# Side-chain swaps in a nanobody against a Cellulomonas polyketide cyclase family protein

The target is the polyketide cyclase / dehydrase and lipid transport protein from Cellulomonas.

Target sequence, possibly a single domain: MGVPKETSASIEIPVNPDLAWRALTTAAGAPTEPPVWHLEHAAVTLDTFSPAEAAGGYGAWNGVEYRVSAHLVPRGARQTLVVLTAESDLEPHGIAGAARAARSRRQVRRDLEALAAAVGEQVARWSTTAG

Starting nanobody, numbered sequentially along the chain: QVKLEESGGGLVQAGGSLRLSCAASGSTSGLYDMGWFRQAPGKEREFVADIPLDTGRAYYADSVKGRFTIYRDNYKNTVYLQMNSLKPEDTAVYYCNAIDPGPAARYWGQGTQVTVSS

All structures and outcomes below are computed predictions, and none has been checked by experiment.

1. The first mutant, T55E+R57K, alters CDR2 of the starting parent, where Thr55 grazes the target's Asp18 and Arg57 forms a salt bridge with it. The calculation strongly disfavors the pair. No reliable bound structure emerges, but glutamate may repel Asp18, and lysine may not reproduce arginine's pairing geometry.

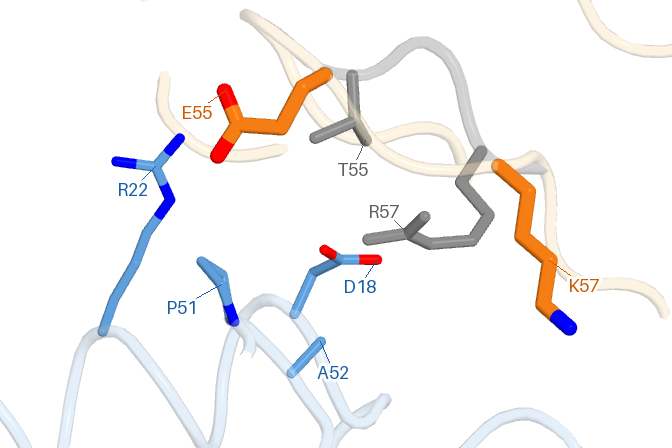
T55E+R57K beside target Asp18 and Arg22, with old side chains in gray, new ones in orange and target residues in blue. Only one of the repeated predictions is pictured each time, with dashes for its possible hydrogen bonds; the text follows the consensus of the predictions, so the two can differ.

2. Y59D+Y107G replaces CDR2's Tyr59, which lies against target Asn16, Pro17 and Asp18 and hydrogen-bonds to the last, and CDR3's Tyr107, which has no lasting target contact. The predicted loss is large. The mutant cannot be placed with confidence, plausibly because a broad ring gives way to a negative charge beside Asp18, although the glycine may contribute.

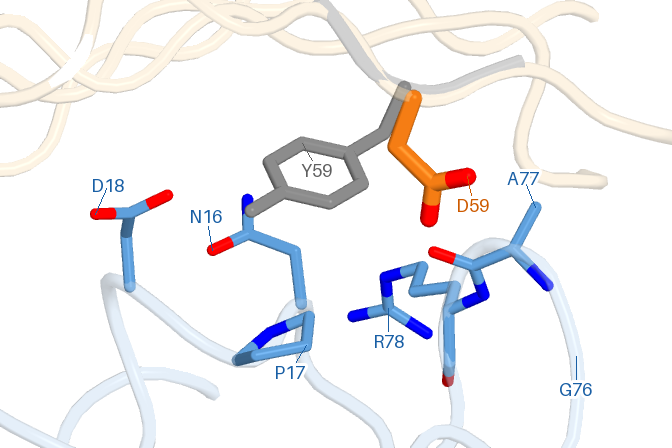
Y59D overlaid on the parent's pose, with target Asn16, Pro17 and Asp18.

3. T55H+Y59E changes two neighbors of target Asp18, the lightly touching Thr55 and the hydrogen-bonded Tyr59. This mutant is predicted to bind far worse. Its pose is unresolved; lost ring packing and an acid near Asp18 are likely costs, inseparable here from the histidine's added bulk.

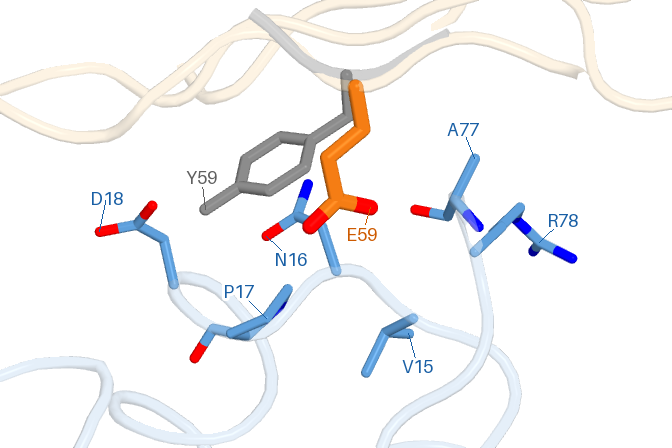
Y59E superimposed on the parent's pose, near target Asn16, Pro17 and Asp18.

4. D33N+Y59Q pairs another Tyr59 swap with one at CDR1's Asp33, which hydrogen-bonds to target Asn16 and rests on Leu19. Together they are expected to hurt badly. Again no dependable pose appears. Glutamine is neutral, so loss of the tyrosine offers a more general explanation than charge repulsion.

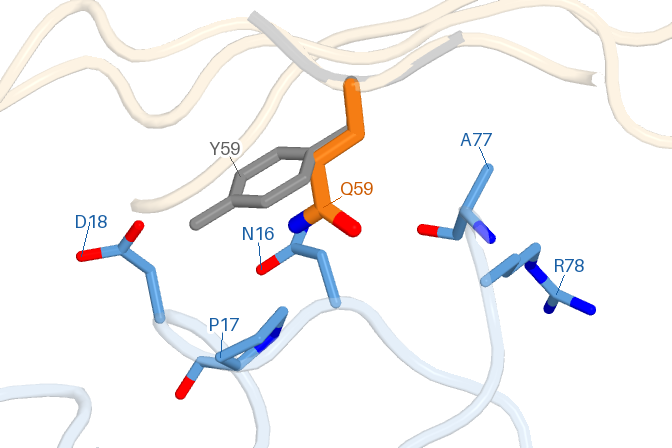
Y59Q laid onto the parent's pose, alongside target Asn16, Pro17 and Asp18.

5. Y59F+I99L removes the Tyr59 hydroxyl near target Asp18 and reshapes CDR3's Ile99, which sits against target Leu19 and Trp126. The swaps are predicted to diminish binding sharply. Both new side chains keep their packing partners, but position 59 loses its hydrogen bond to Asp18, while the binder's Thr55 gains one. The hydroxyl, isoleucine's branching, or both probably matter.

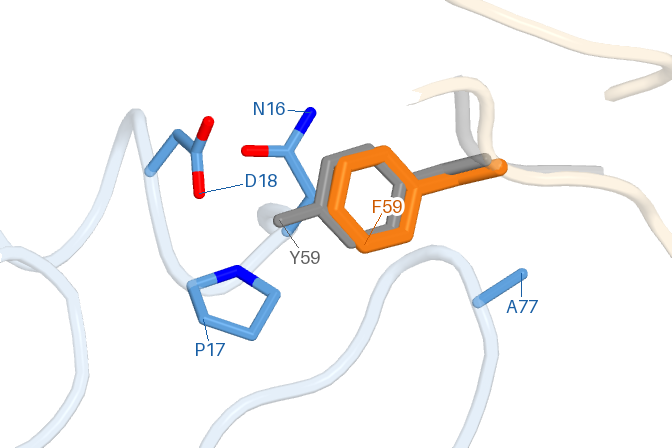
Y59F with target Asn16, Pro17 and Asp18.

6. In CDR3, G102E+R106E replaces Gly102, which has no steady partner, and Arg106, which leans on target Trp126 close to target Arg78. The result is a predicted gain, and this mutant becomes the parent. Glu102 brushes target Arg22, Glu106 skims Trp126 and the target's C-terminal end, and the binder's Ala104 now packs against Trp126. Relieving repulsion from Arg78 and bringing acids toward a basic surface probably helps, though neither swap is tested alone.

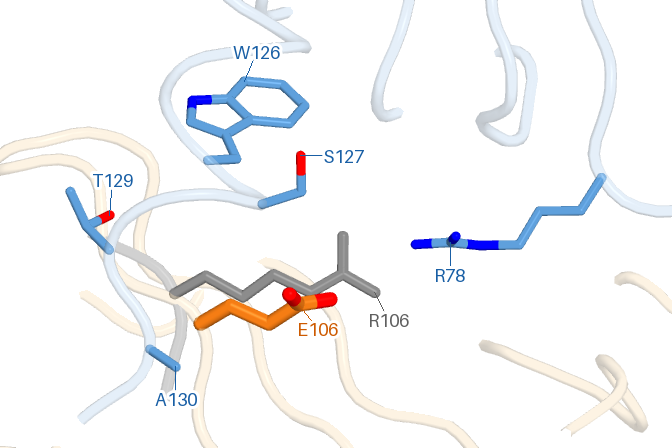
R106E among target Arg78, Trp126, Ser127 and Thr129.

7. T55H+E106W puts rings at two lightly engaged sites, Thr55 beside target Asp18 and Glu106 beside the target's C-terminal stretch. A large predicted loss follows. With no trustworthy pose, the cause is uncertain: either ring may crowd the interface, and a potentially useful negative charge disappears.

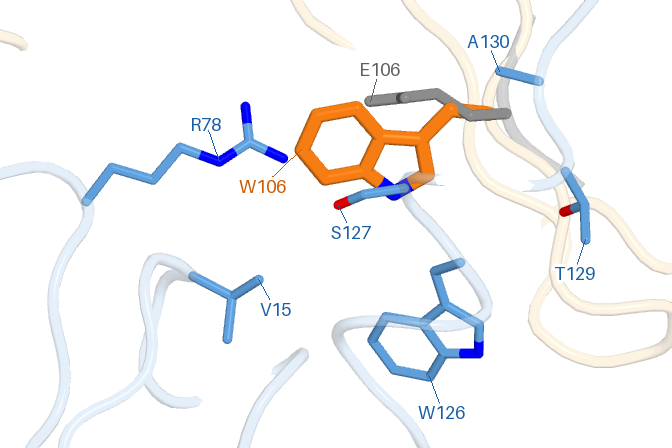
E106W with target Arg78, Trp126 and Thr129.

8. R57Q+A105N swaps out Arg57, the salt-bridge partner of target Asp18, and CDR3's Ala105, which just reaches target Trp126 and Thr129. The mutant is predicted to bind worse. Gln57 only grazes Asp18, and Asn105 only Trp126, making the missing charge pair the likeliest cause.

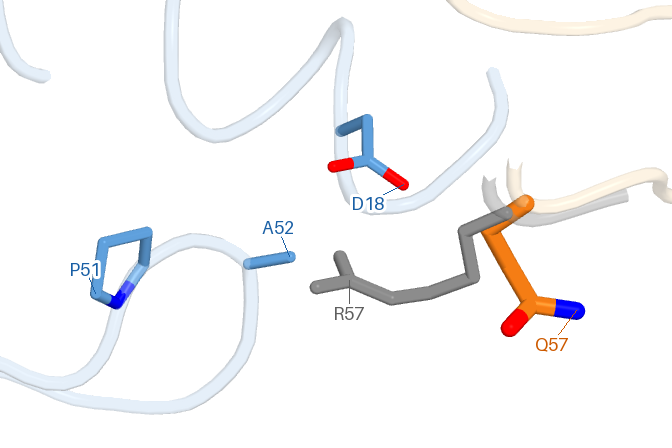
R57Q near target Asp18, Pro51 and Ala52.

9. Y59S+P101K changes Tyr59, on the target's Asn16 to Asp18 segment, and CDR3's Pro101, which nestles against target Arg22 and Trp126. It is heavily disfavored by the calculation. No convincing complex forms in the model. Serine presumably cannot cover the ring's surface, and lysine may be repelled by Arg22.

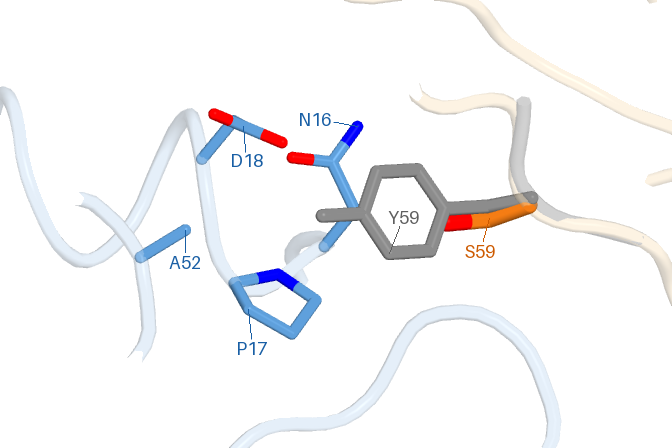
Y59S overlaid on the parent's pose, beside target Asn16, Pro17 and Asp18.

10. Y32F+T55S alters CDR1's Tyr32, which hydrogen-bonds to the target's Asp18 backbone and contacts Leu19 and Arg22, along with Thr55 at the edge of Asp18. Predicted binding is essentially unchanged, so the parent stays. Phe32 loses the hydrogen bond but packs against all three residues, Ser55 hydrogen-bonds to Asp18, and the binder's Asp54 moves near that same acid. These effects may cancel, or each may be small.

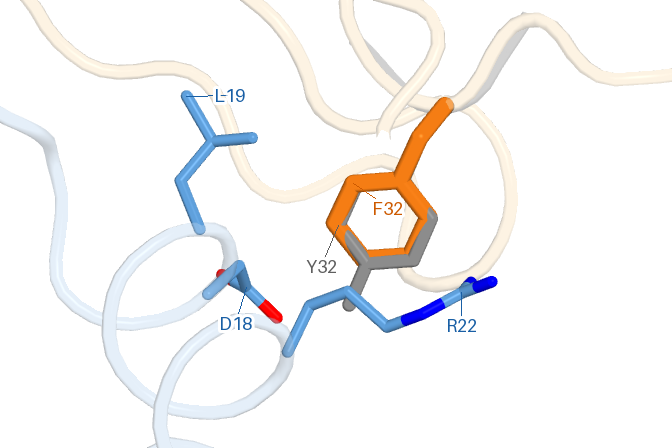
Y32F against target Asp18, Leu19 and Arg22.

11. R57K+I99V makes conservative swaps at Arg57, paired with target Asp18, and Ile99, seated on target Leu19 and Trp126. Binding is predicted to be much worse. Lys57 scarcely reaches Asp18, while Val99 retains both partners. Positive charge alone evidently does not preserve the modelled salt bridge, and the smaller valine may also fill its site less well.

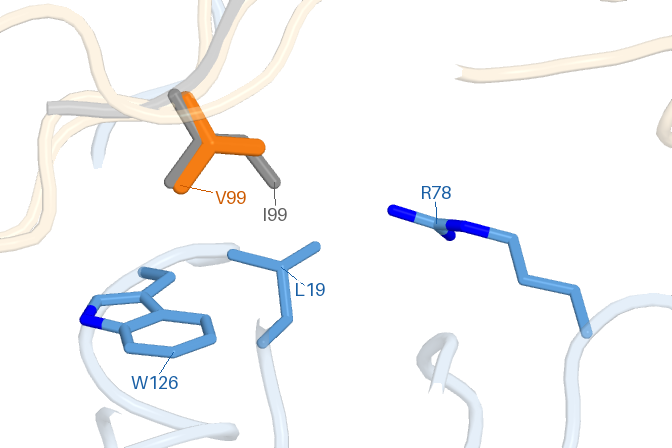
I99V with target Leu19, Arg78 and Trp126.

12. Y32F+D33N changes adjacent CDR1 residues that both contact target Leu19, with Tyr32 bonded to the target's Asp18 backbone and Asp33 to its Asn16. The pair is predicted to boost binding and is carried forward as the parent. Phe32 lies against Asp18, Leu19 and Arg22, Asn33 keeps the aspartate's contacts, and the binder's Pro101 gains a backbone hydrogen bond to target Trp126. Shedding a charge near Asp18 may help, although neither swap is isolated. That D33N is tolerated here also points toward Y59Q as the liability in mutant 4.

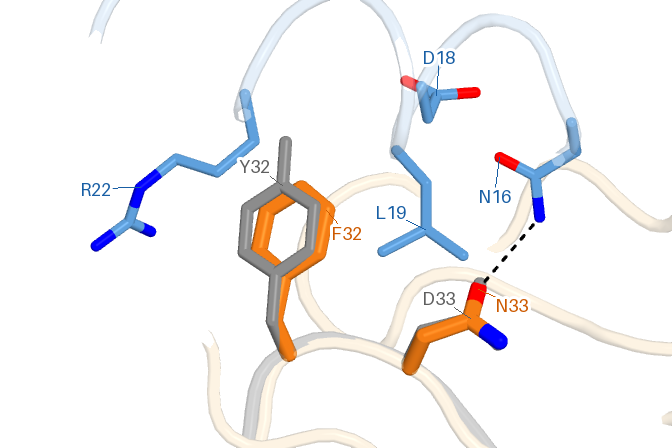
Y32F+D33N beside target Asn16, Asp18, Leu19 and Arg22.

13. P101L+A104V enlarges two CDR3 residues. Pro101 contacts target Arg22 and Trp126, Ala104 contacts target Arg125 and Trp126, and their backbones hydrogen-bond to Trp126 and Thr129, respectively. The change is expected to hurt. The packing partners remain, but both hydrogen bonds vanish, suggesting that extra bulk or the loss of proline's rigidity shifts the loop.

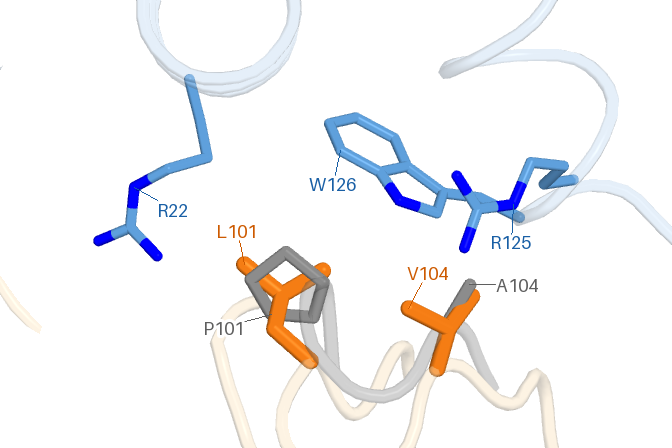
P101L+A104V with target Arg22, Arg125 and Trp126.

14. P52A+A104G trims CDR2's Pro52, which abuts target Asp18, and Ala104, beside target Arg125 and Trp126. The calculation shows no clear preference, and the parent is kept. Ala52 still meets Asp18, while Gly104 gives up its packing but holds the backbone bond to target Thr129. A new salt bridge from binder Glu102 to target Arg22 may offset both that loss and the approach of binder Asp54 to Asp18.

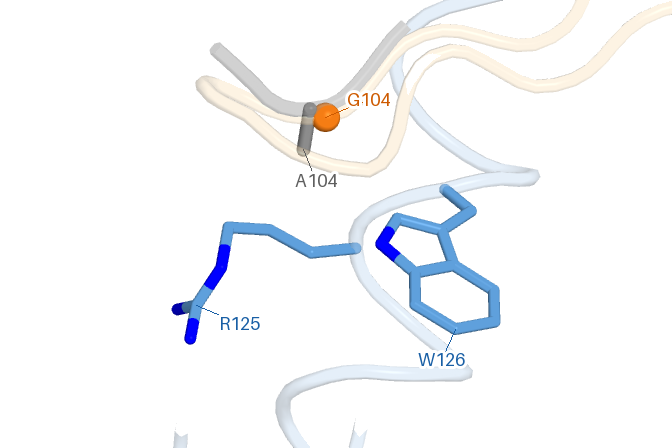
A104G next to target Arg125 and Trp126.

15. P52H+I99L revisits Pro52, on target Asp18, and Ile99, on target Leu19 and Trp126. The outcome is a predicted loss. Both replacements keep those partners, but the binder's Phe32 no longer packs against Asp18. Histidine may disturb its neighbors, or leucine may fit less well, as mutant 5 would also allow.

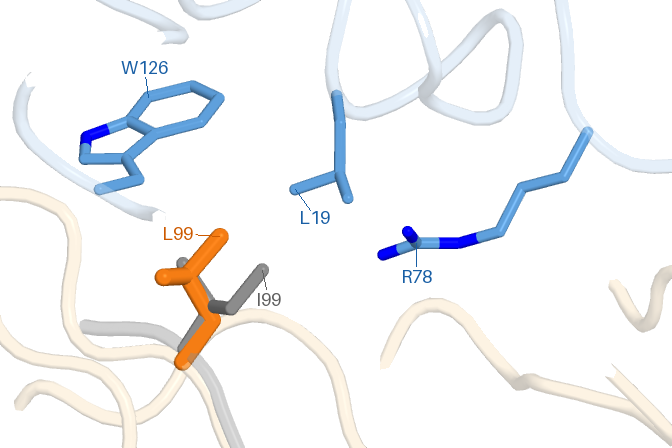
I99L among target Leu19, Arg78 and Trp126.

16. L31I+A104G combines a swap at CDR1's Leu31, which lacks a persistent target contact, with removal of the Ala104 methyl group from target Arg125 and Trp126. Predicted binding holds level, and neither swap is retained. Ile31 stays unengaged, and Gly104 merely brushes those two residues, this time without the bond to target Thr129. The contacts do not explain why this costs so little.

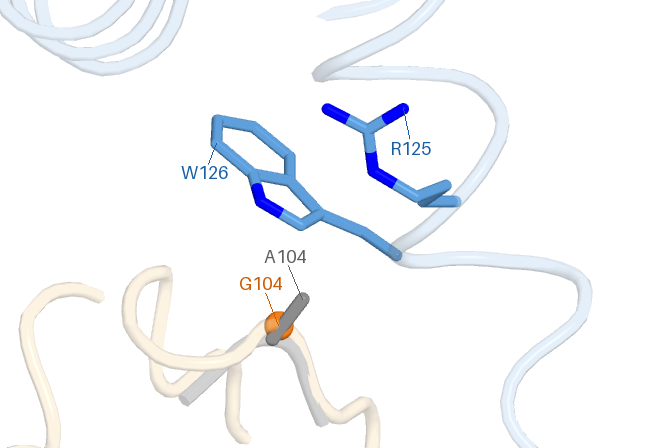
A104G with target Arg125 and Trp126.

The best design overall is mutant 12, which carries Y32F+D33N+G102E+R106E relative to the start. It is predicted to bind better than the starting nanobody, and its interface is modelled with confidence.

Final sequence: QVKLEESGGGLVQAGGSLRLSCAASGSTSGLFNMGWFRQAPGKEREFVADIPLDTGRAYYADSVKGRFTIYRDNYKNTVYLQMNSLKPEDTAVYYCNAIDPEPAAEYWGQGTQVTVSS

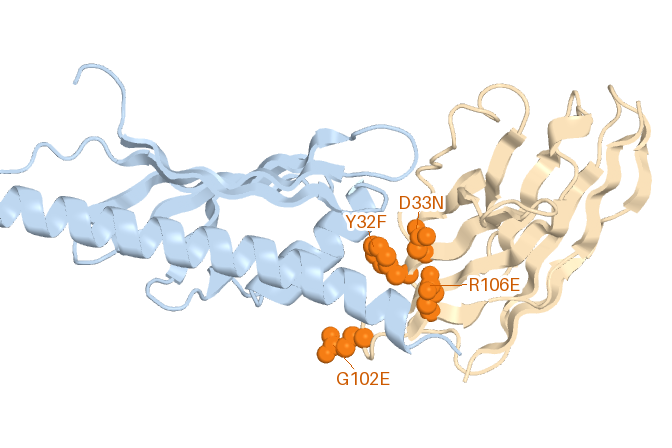
The whole final complex, with the target in pale blue, the binder in pale orange and side chains that differ from the start as orange spheres.

The predictions favor a binder that surrounds the target's Asn16 to Leu19 segment with closely matched side chains. In CDR2, Arg57 supplies the salt bridge to Asp18, and Tyr59 provides both a ring and a hydrogen bond. Every mutant replacing either fares worse, although each also carries a second swap. In CDR1, the favored pair is an aromatic Phe32 and a neutral, hydrogen-bonding Asn33. The binder's Phe37, Phe47 and Asp50 engage target Arg78, but alternatives there are untested.

Around target Trp126, the calculation prefers a compact CDR3, with beta-branched Ile99, Pro101 and a small residue at 104. It also favors glutamates, introduced together, at 102 and 106 near the target's arginines. The features to avoid, by inference from paired swaps, are positive charge beside target Arg78, extra acids beside target Asp18, and bulkier side chains at binder positions 52, 55, 101, 104 and 106.